# Designing a minibinder for a DUF2007 protein

The target is a DUF2007 domain-containing protein from Flavobacteriales.

Target sequence: MGLMKVFSGSEILAQALQLRLNEVGVETVLKNNLQSARLGGFGNSDLAVEVFIEETEFAKANQIIEDFRLSI

Starting binder sequence: SQLEKILKVVSDPKLRELAIELDEILNELKEELKKAKKRNRPIVRRAIKKIERAMDMFIEVQDDEDLREEYKKYATKMIKDLRIFLKILKEINS

This is the structural model for those sequences.
Amino acid sequence: MGLMKVFSGSEILAQALQLRLNEVGVETVLKNNLQSARLGGFGNSDLAVEVFIEETEFAKANQIIEDFRLSI
Amino acid sequence: SQLEKILKVVSDPKLRELAIELDEILNELKEELKKAKKRNRPIVRRAIKKIERAMDMFIEVQDDEDLREEYKKYATKMIKDLRIFLKILKEINS
Repeated sequence: MGLMKVFSGSEILAQALQLRLNEVGVETVLKNNLQSARLGGFGNSDLAVEVFIEETEFAKANQIIEDFRLSI
Repeated sequence: SQLEKILKVVSDPKLRELAIELDEILNELKEELKKAKKRNRPIVRRAIKKIERAMDMFIEVQDDEDLREEYKKYATKMIKDLRIFLKILKEINS
């Protein structure tokens, strides 16, 4: 019934996962966490962007997310 | 605003230009893919070409003997992430 976080990483990787999920019709919300987004990808900003999906979409999205995690 | 944060900490002109160009490519792709139509293939092809060009520029950063090691480490990380992104774009385009 709400949003769940499924990934945290660089802006590039977050958008890549967004592309994968959009392919199967799963909408995403990206949040740029200012504390984690220090330098927008410079320094230790690997966890700058969080990806959220609706909890009801998890069954459809789960395998894509796991495959994505293994590929990076 | 993300661009502004990058520009505050990067003093090298080549790296600043690269960050600006990459930010523009990512924003353009994000806006066009919100339209989520079967007709998005031209924007995907254009994004692939722009990302390939950006990766070439980051490789030049890696090879620049005068740049700080932290900038070379950043370029290495960007290349890794962009390679993953490019693979996904090429799969979408195929």

Every structure and binding outcome here is a computational prediction, not an assay result.

## Helix 4 and the target's Leu19 and Arg20

Does changing the binder's leucine 89 to phenylalanine compromise binding? Yes, predicted binding is severely compromised. Leu89, in helix 4, rests against the target's Leu19, whereas the mutant cannot be placed reliably on the target at all. The larger, rigid ring may not fit where the leucine does. The starting design remains the parent sequence, on which the next mutant is built.

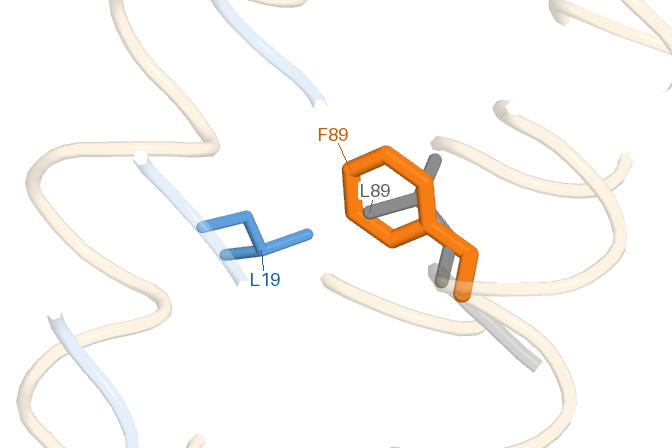
Leucine 89 to phenylalanine beside the target's Leu19, with the old side chain in gray, the new one in orange and the target's residues in blue. Here and below, any dashes link polar atoms that lie close in one sampled model; some don't hold up in repeat predictions, and the text doesn't count them.

Does isoleucine 88 to valine give the target a stronger partner than the parent sequence? Yes, a stronger one is predicted. Ile88, also in helix 4, touches the target's Ala16, Leu19, Arg20 and Phe68. Valine, one carbon smaller, keeps only Leu19 and Arg20. Since the design improves with less contact, isoleucine may be crowding the site. This mutant becomes the parent sequence.

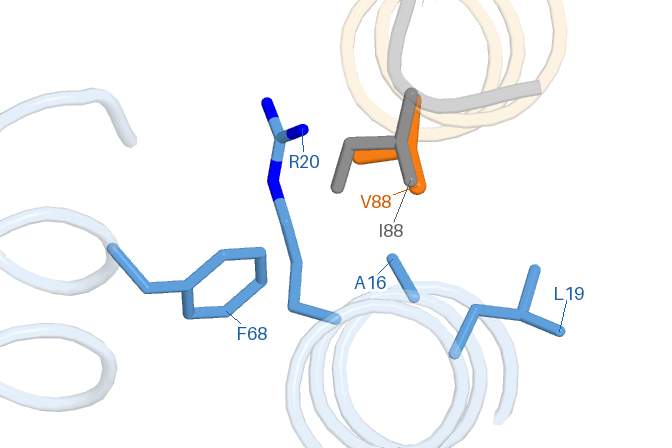
Isoleucine 88 to valine, with the target's Ala16, Leu19, Arg20 and Phe68.

Does glutamate 91 to proline help or hurt? It hurts predicted binding. Glu91, near the end of helix 4, forms a salt bridge with the target's Arg20. Proline makes no lasting contact, and the binder shifts position. The substitution both removes a charge and takes away a backbone NH that the helix uses for hydrogen bonding, so either could explain the loss. Glu91 stays.

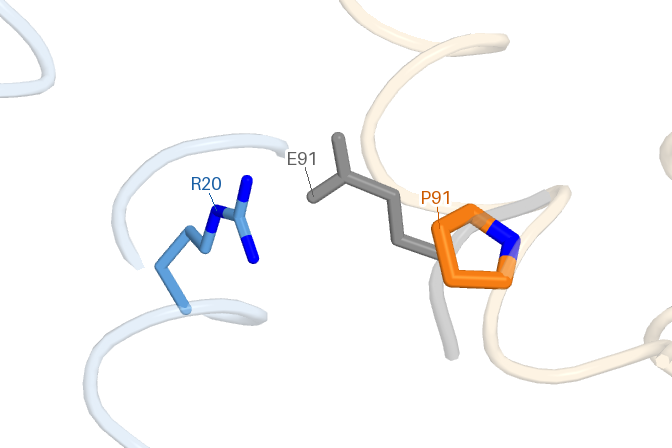
Glutamate 91 to proline, with the target's Arg20.

## The faces of helices 1 and 4

Is isoleucine 6 to valine a gain-of-affinity substitution? No, predicted affinity is essentially unchanged. In the parent sequence, Ile6 of helix 1 only grazes the target's Ala37. Valine lies against the target's Phe42, and the binder's Gln2 and Lys5 pick up contacts with the target's Glu11 and Ala37, respectively. Meanwhile the binder's Lys77 loses touch with the target's Asp46. The exchange brings no net benefit, so Ile6 stays.

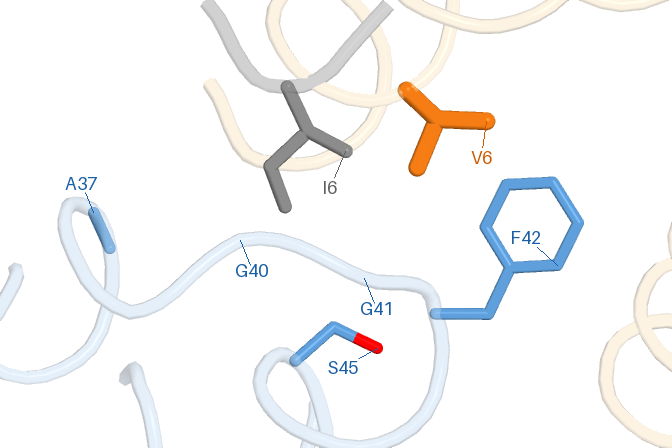
Isoleucine 6 to valine, with the target's Ala37, Gly40, Gly41, Phe42 and Ser45.

Does valine 88 to alanine weaken binding? No, modelled binding is intact. Valine touches the target's Leu19 and Arg20, while alanine reaches only Arg20. Alanine's strong preference for helices might offset the lost packing. With both smaller residues performing alike, this position seems to need little bulk. The parent sequence keeps valine.

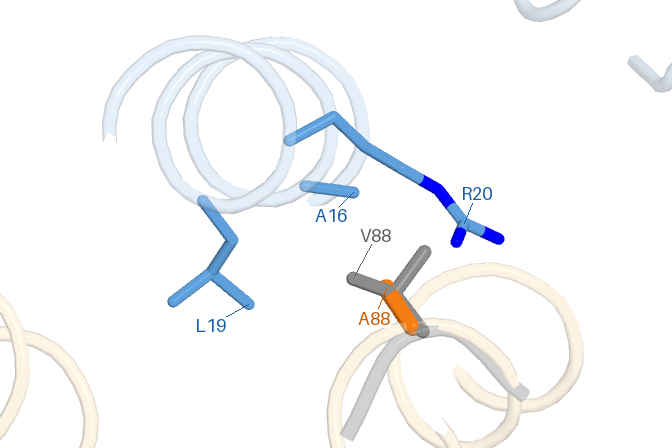
Valine 88 to alanine, with the target's Ala16, Leu19 and Arg20.

Could you check whether glutamine 2 to methionine makes a stronger partner? The model finds an equivalent one. Gln2, at the start of helix 1, brushes the target's Glu11 and Asn32, and methionine brushes only Glu11. The binder's Lys77 and Ile92 also let go of the target's Asp46 and Leu19. Such a loosely engaged position probably has little use for a more hydrophobic side chain, and Gln2 is retained.

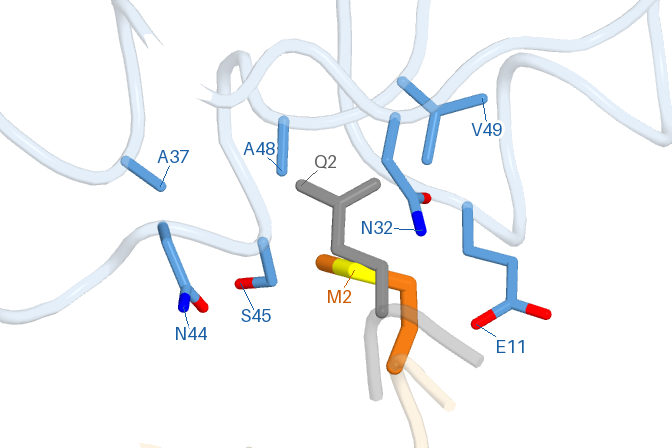
Glutamine 2 to methionine, with nearby target residues including Glu11 and Asn32.

Does valine 9 to isoleucine help or hurt? Neither, according to the prediction. Val9 in helix 1 has no stable contact with the target, whereas the longer isoleucine reaches the target's Gly41 and Phe42. A close approach of two negative charges, the binder's Asp23 and the target's Glu11, also disappears. Both changes look favorable, so the contacts do not explain the lack of gain. Val9 stays.

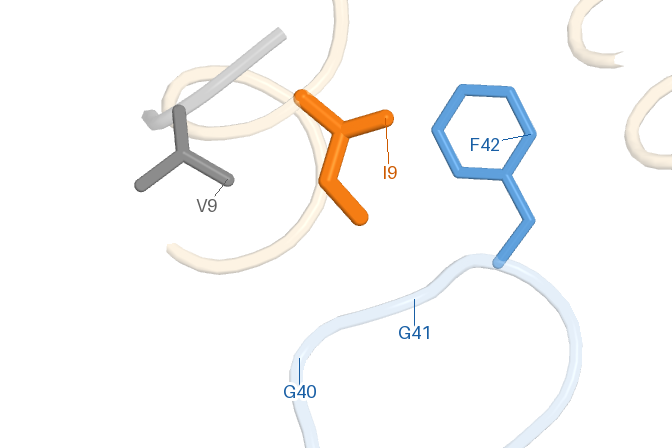
Valine 9 to isoleucine, with the target's Gly40, Gly41 and Phe42.

Is isoleucine 84 to valine a substitution that raises affinity? No, computed affinity holds level. Both side chains extend from helix 4 to the target's Leu13, Phe68 and Ile72. A branched hydrophobic residue of either size appears to cover this nonpolar patch adequately. The parent sequence keeps Ile84.

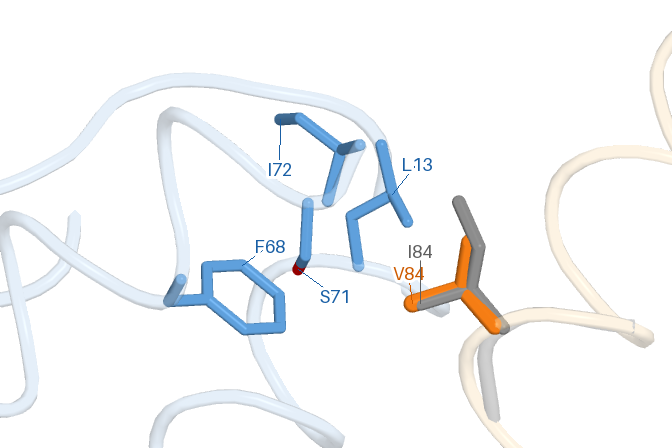
Isoleucine 84 to valine, with the target's Leu13, Phe68, Ser71 and Ile72.

Does isoleucine 6 to glutamate compromise binding? No, binding is predicted to hold. The faint contact with the target's Ala37 gives way to equally faint ones with its Leu39, Gly40 and Ser45, and the binder's Lys77 leaves the target's Asp46. Burying a charge is usually costly, so this tolerance suggests that position 6 is not tightly enclosed. The substitution is not adopted.

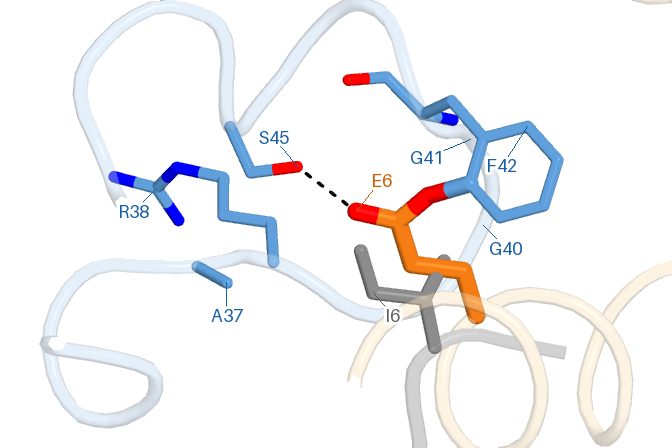
Isoleucine 6 to glutamate, with the target's Ala37, Arg38, Gly40, Gly41, Phe42 and Ser45.

## Around the target's Ser10 to Gln15

Does leucine 29 to asparagine offer the target a stronger partner? No, the two are predicted to be comparable. Neither residue at this helix 2 position holds a contact with the target, yet the binder moves. Its Leu26 trades the target's Gln15 for Glu11, its Met78 leaves the target's Ile12, and its Gln2 and Lys5 meet the target's Asn32 and Leu34. These indirect changes apparently balance, and Leu29 stays.

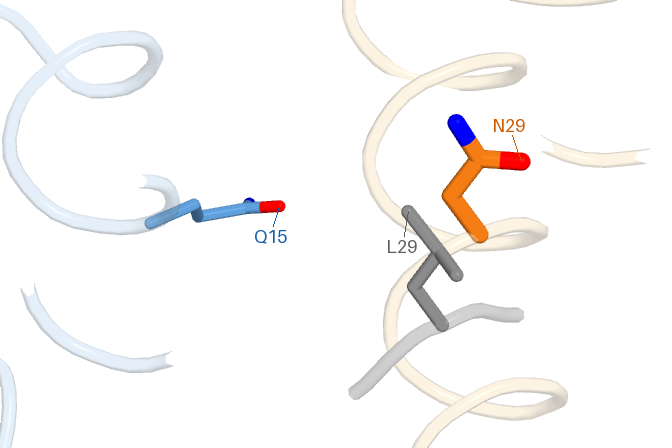
Leucine 29 to asparagine, with the target's Gln15.

Does lysine 80 to arginine help or hurt? It does neither in the model. Although position 80 lies in helix 4, neither side chain engages the target consistently. The positive charge is conserved, and arginine's extra hydrogen-bonding capacity finds no partner across the interface. Lys80 is retained.

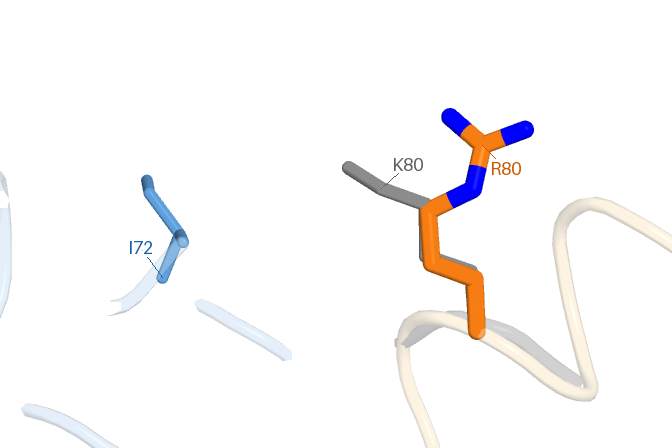
Lysine 80 to arginine, with the target's Ile12-distant neighbor Ile72.

Does aspartate 81 to asparagine bring a gain of affinity? No, it reduces predicted affinity. Asp81 in helix 4 hydrogen-bonds to the target's Ser10 and lies against its Ile12 and Leu13. Asparagine keeps these contacts, and helix 1 even gains some. The binder's Lys77 loses the target's Asp46, but that also happens in mutants that fare no worse. The likelier cause is the missing charge, since a carboxylate generally accepts a stronger hydrogen bond than an amide. Asp81 stays.

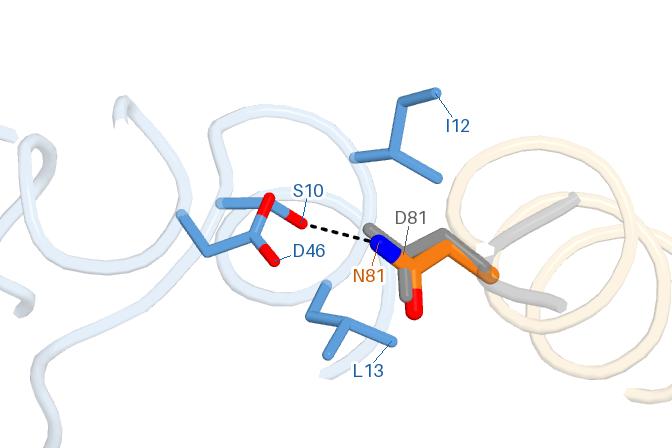
Aspartate 81 to asparagine, with the target's Ser10, Ile12, Leu13 and Asp46.

Does leucine 3 to phenylalanine compromise binding? No, it is expected to leave binding intact. Neither leucine nor the aromatic ring settles against the target from this spot in helix 1, so the added bulk presumably has little to act on. The contact between the binder's Lys77 and the target's Asp46 again lapses without evident cost. The parent sequence is unchanged.

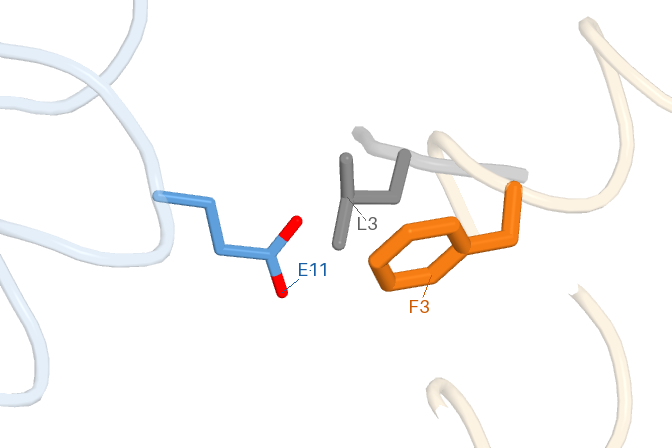
Leucine 3 to phenylalanine, with the target's Glu11.

## Around the target's Glu23 and Phe42

Can you check whether leucine 33 to tyrosine yields a stronger partner? The prediction is for an equivalent one. Leu33 in helix 2 touches the target's Leu19. Tyrosine keeps that contact, extends to the target's Asn22 and Glu23, and hydrogen-bonds to Glu23. However, the binder repositions and its Val88 comes away from the target's Leu19. Making room for the ring may cost what the new bond earns. Leu33 stays.

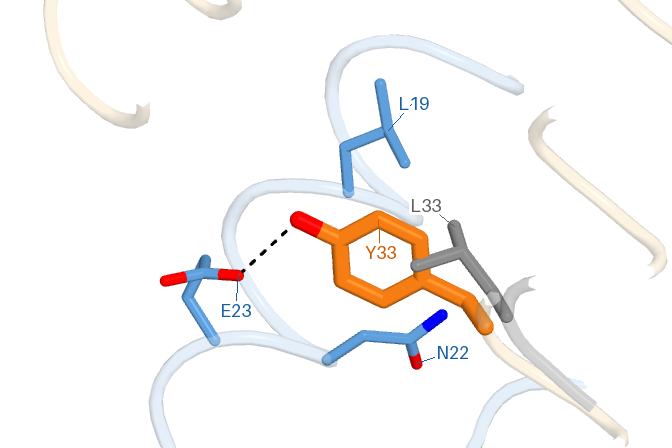
Leucine 33 to tyrosine, with the target's Leu19, Asn22 and Glu23.

Does isoleucine 6 to alanine help or hurt? Neither, as modelled. Alanine skims the target's Phe42 and Asn44 instead of Ala37. The binder's Gln2 gains a backbone hydrogen bond with the target's Glu11, while its Leu26 and Lys77 lose the target's Gln15 and Asp46. Removing most of the side chain makes little difference, which again suggests a minor role for position 6. Isoleucine is kept.

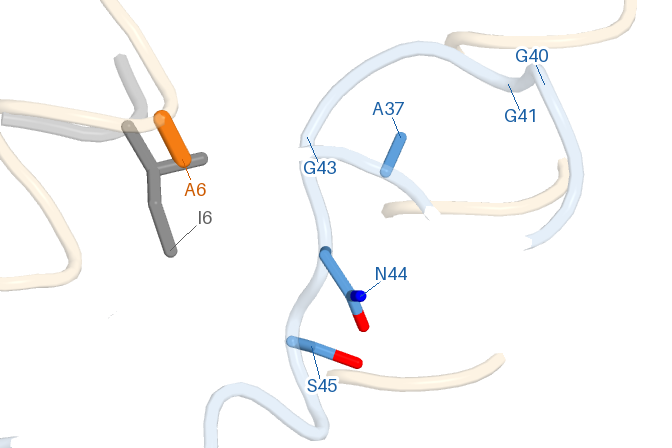
Isoleucine 6 to alanine, with the target's Ala37, Gly40, Gly41, Gly43, Asn44 and Ser45.

Is tyrosine 74 to leucine a gain-of-affinity substitution? No, expected affinity is about the same. Tyr74 in helix 4 lies against the target's Phe42, an aromatic pairing that leucine does not replace. The binder's Lys77 also parts from the target's Asp46. Neither contact seems essential in this arrangement, but nothing is gained, so Tyr74 stays.

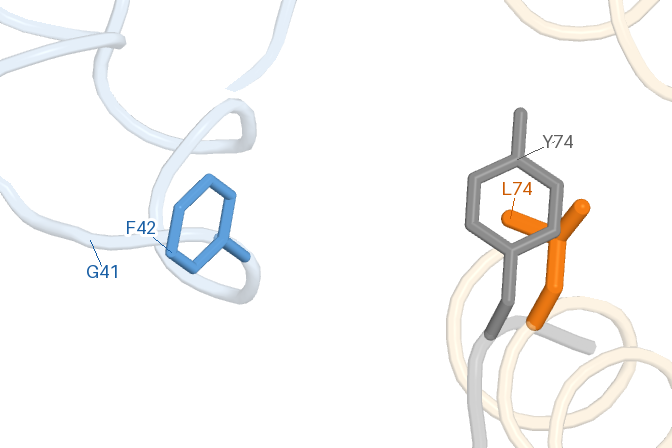
Tyrosine 74 to leucine, with the target's Gly41 and Phe42.

Does isoleucine 6 to asparagine impair binding? No, predicted binding is preserved. The light touch on the target's Ala37 disappears, and asparagine forms nothing lasting in its place. Hydrophobic, small, charged and polar residues all perform alike here, as would be expected at the fringe of an interface. The parent sequence keeps Ile6.

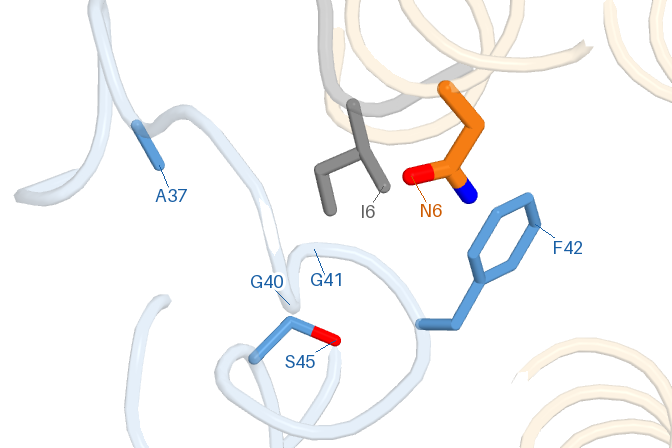
Isoleucine 6 to asparagine, with the target's Ala37, Gly40, Gly41, Phe42 and Ser45.

Does lysine 38 to proline give the target a stronger partner than the parent sequence? Yes, a stronger one is predicted. Neither residue maintains a target contact, but the binder settles into a different position. Its Lys37 gains a salt bridge with the target's Glu23, and its Arg39 and Asn40 meet the target's Asn22 and Leu19. Its Leu26 and Leu33 leave the target's Gln15 and Leu19, and its Asp23 no longer sits near the target's like-charged Glu11.

Position 38 opens helix 3, and proline is well suited to a helix's first turn, where no backbone NH is needed for helical hydrogen bonding. It may stiffen this corner and so present its neighbors to the target. The substitution is carried forward.

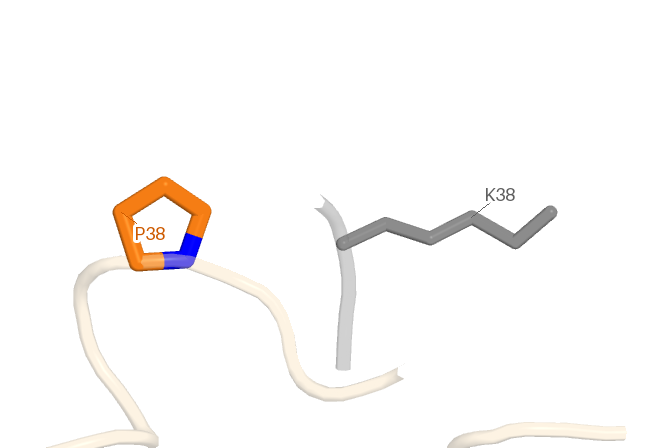
Lysine 38 to proline, with the old binder laid onto the new pose and no target residue near enough to draw.

## The whole interface

The best design combines isoleucine 88 to valine with lysine 38 to proline. It is predicted to bind far better than the starting design, through a confidently modelled interface.

Final binder sequence: SQLEKILKVVSDPKLRELAIELDEILNELKEELKKAKPRNRPIVRRAIKKIERAMDMFIEVQDDEDLREEYKKYATKMIKDLRIFLKVLKEINS

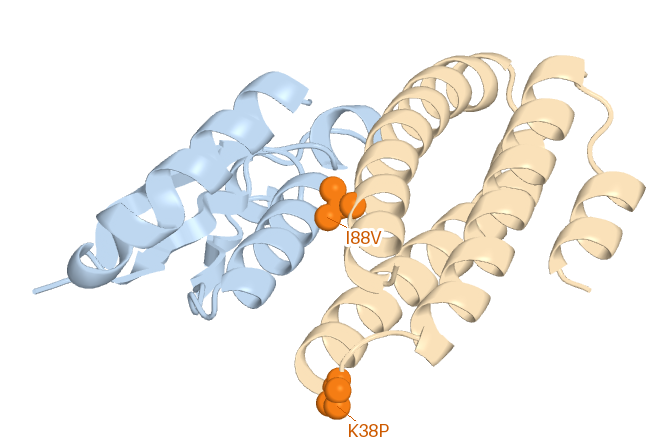
The final complex, with the target in pale blue, the binder in pale orange and the side chains that differ from the start as orange spheres.

The predictions favor a hydrophobic face on helix 4. The binder's Met78, Leu82, Ile84, Phe85, Val88, Leu89 and Ile92 together cover the target's Ile12, Leu13, Ala16 and Leu19. Fit appears to matter more than bulk: position 88 does better with valine or alanine than with isoleucine, position 84 accepts isoleucine or valine, and position 89 favors leucine over phenylalanine.

Around that face, the predictions favor the binder's Asp81 against the target's Ser10 and its Glu91 against the target's Arg20. Proline suits position 38, where it accompanies contacts from the binder's Lys37, Arg39 and Asn40 to the target's Leu19, Asn22 and Glu23. In the final model, the binder's Lys50 also pairs with the target's Glu11, and its Met57, Val61, Leu67, Glu70, Tyr71 and Tyr74 surround the target's Phe42, though these contacts are not probed individually in that design.

The substitutions tried in helix 1 bring no predicted gain, even when they add contacts. The changes the predictions argue against are phenylalanine at 89, a return to isoleucine at 88, asparagine in place of the charged Asp81, and proline at 91.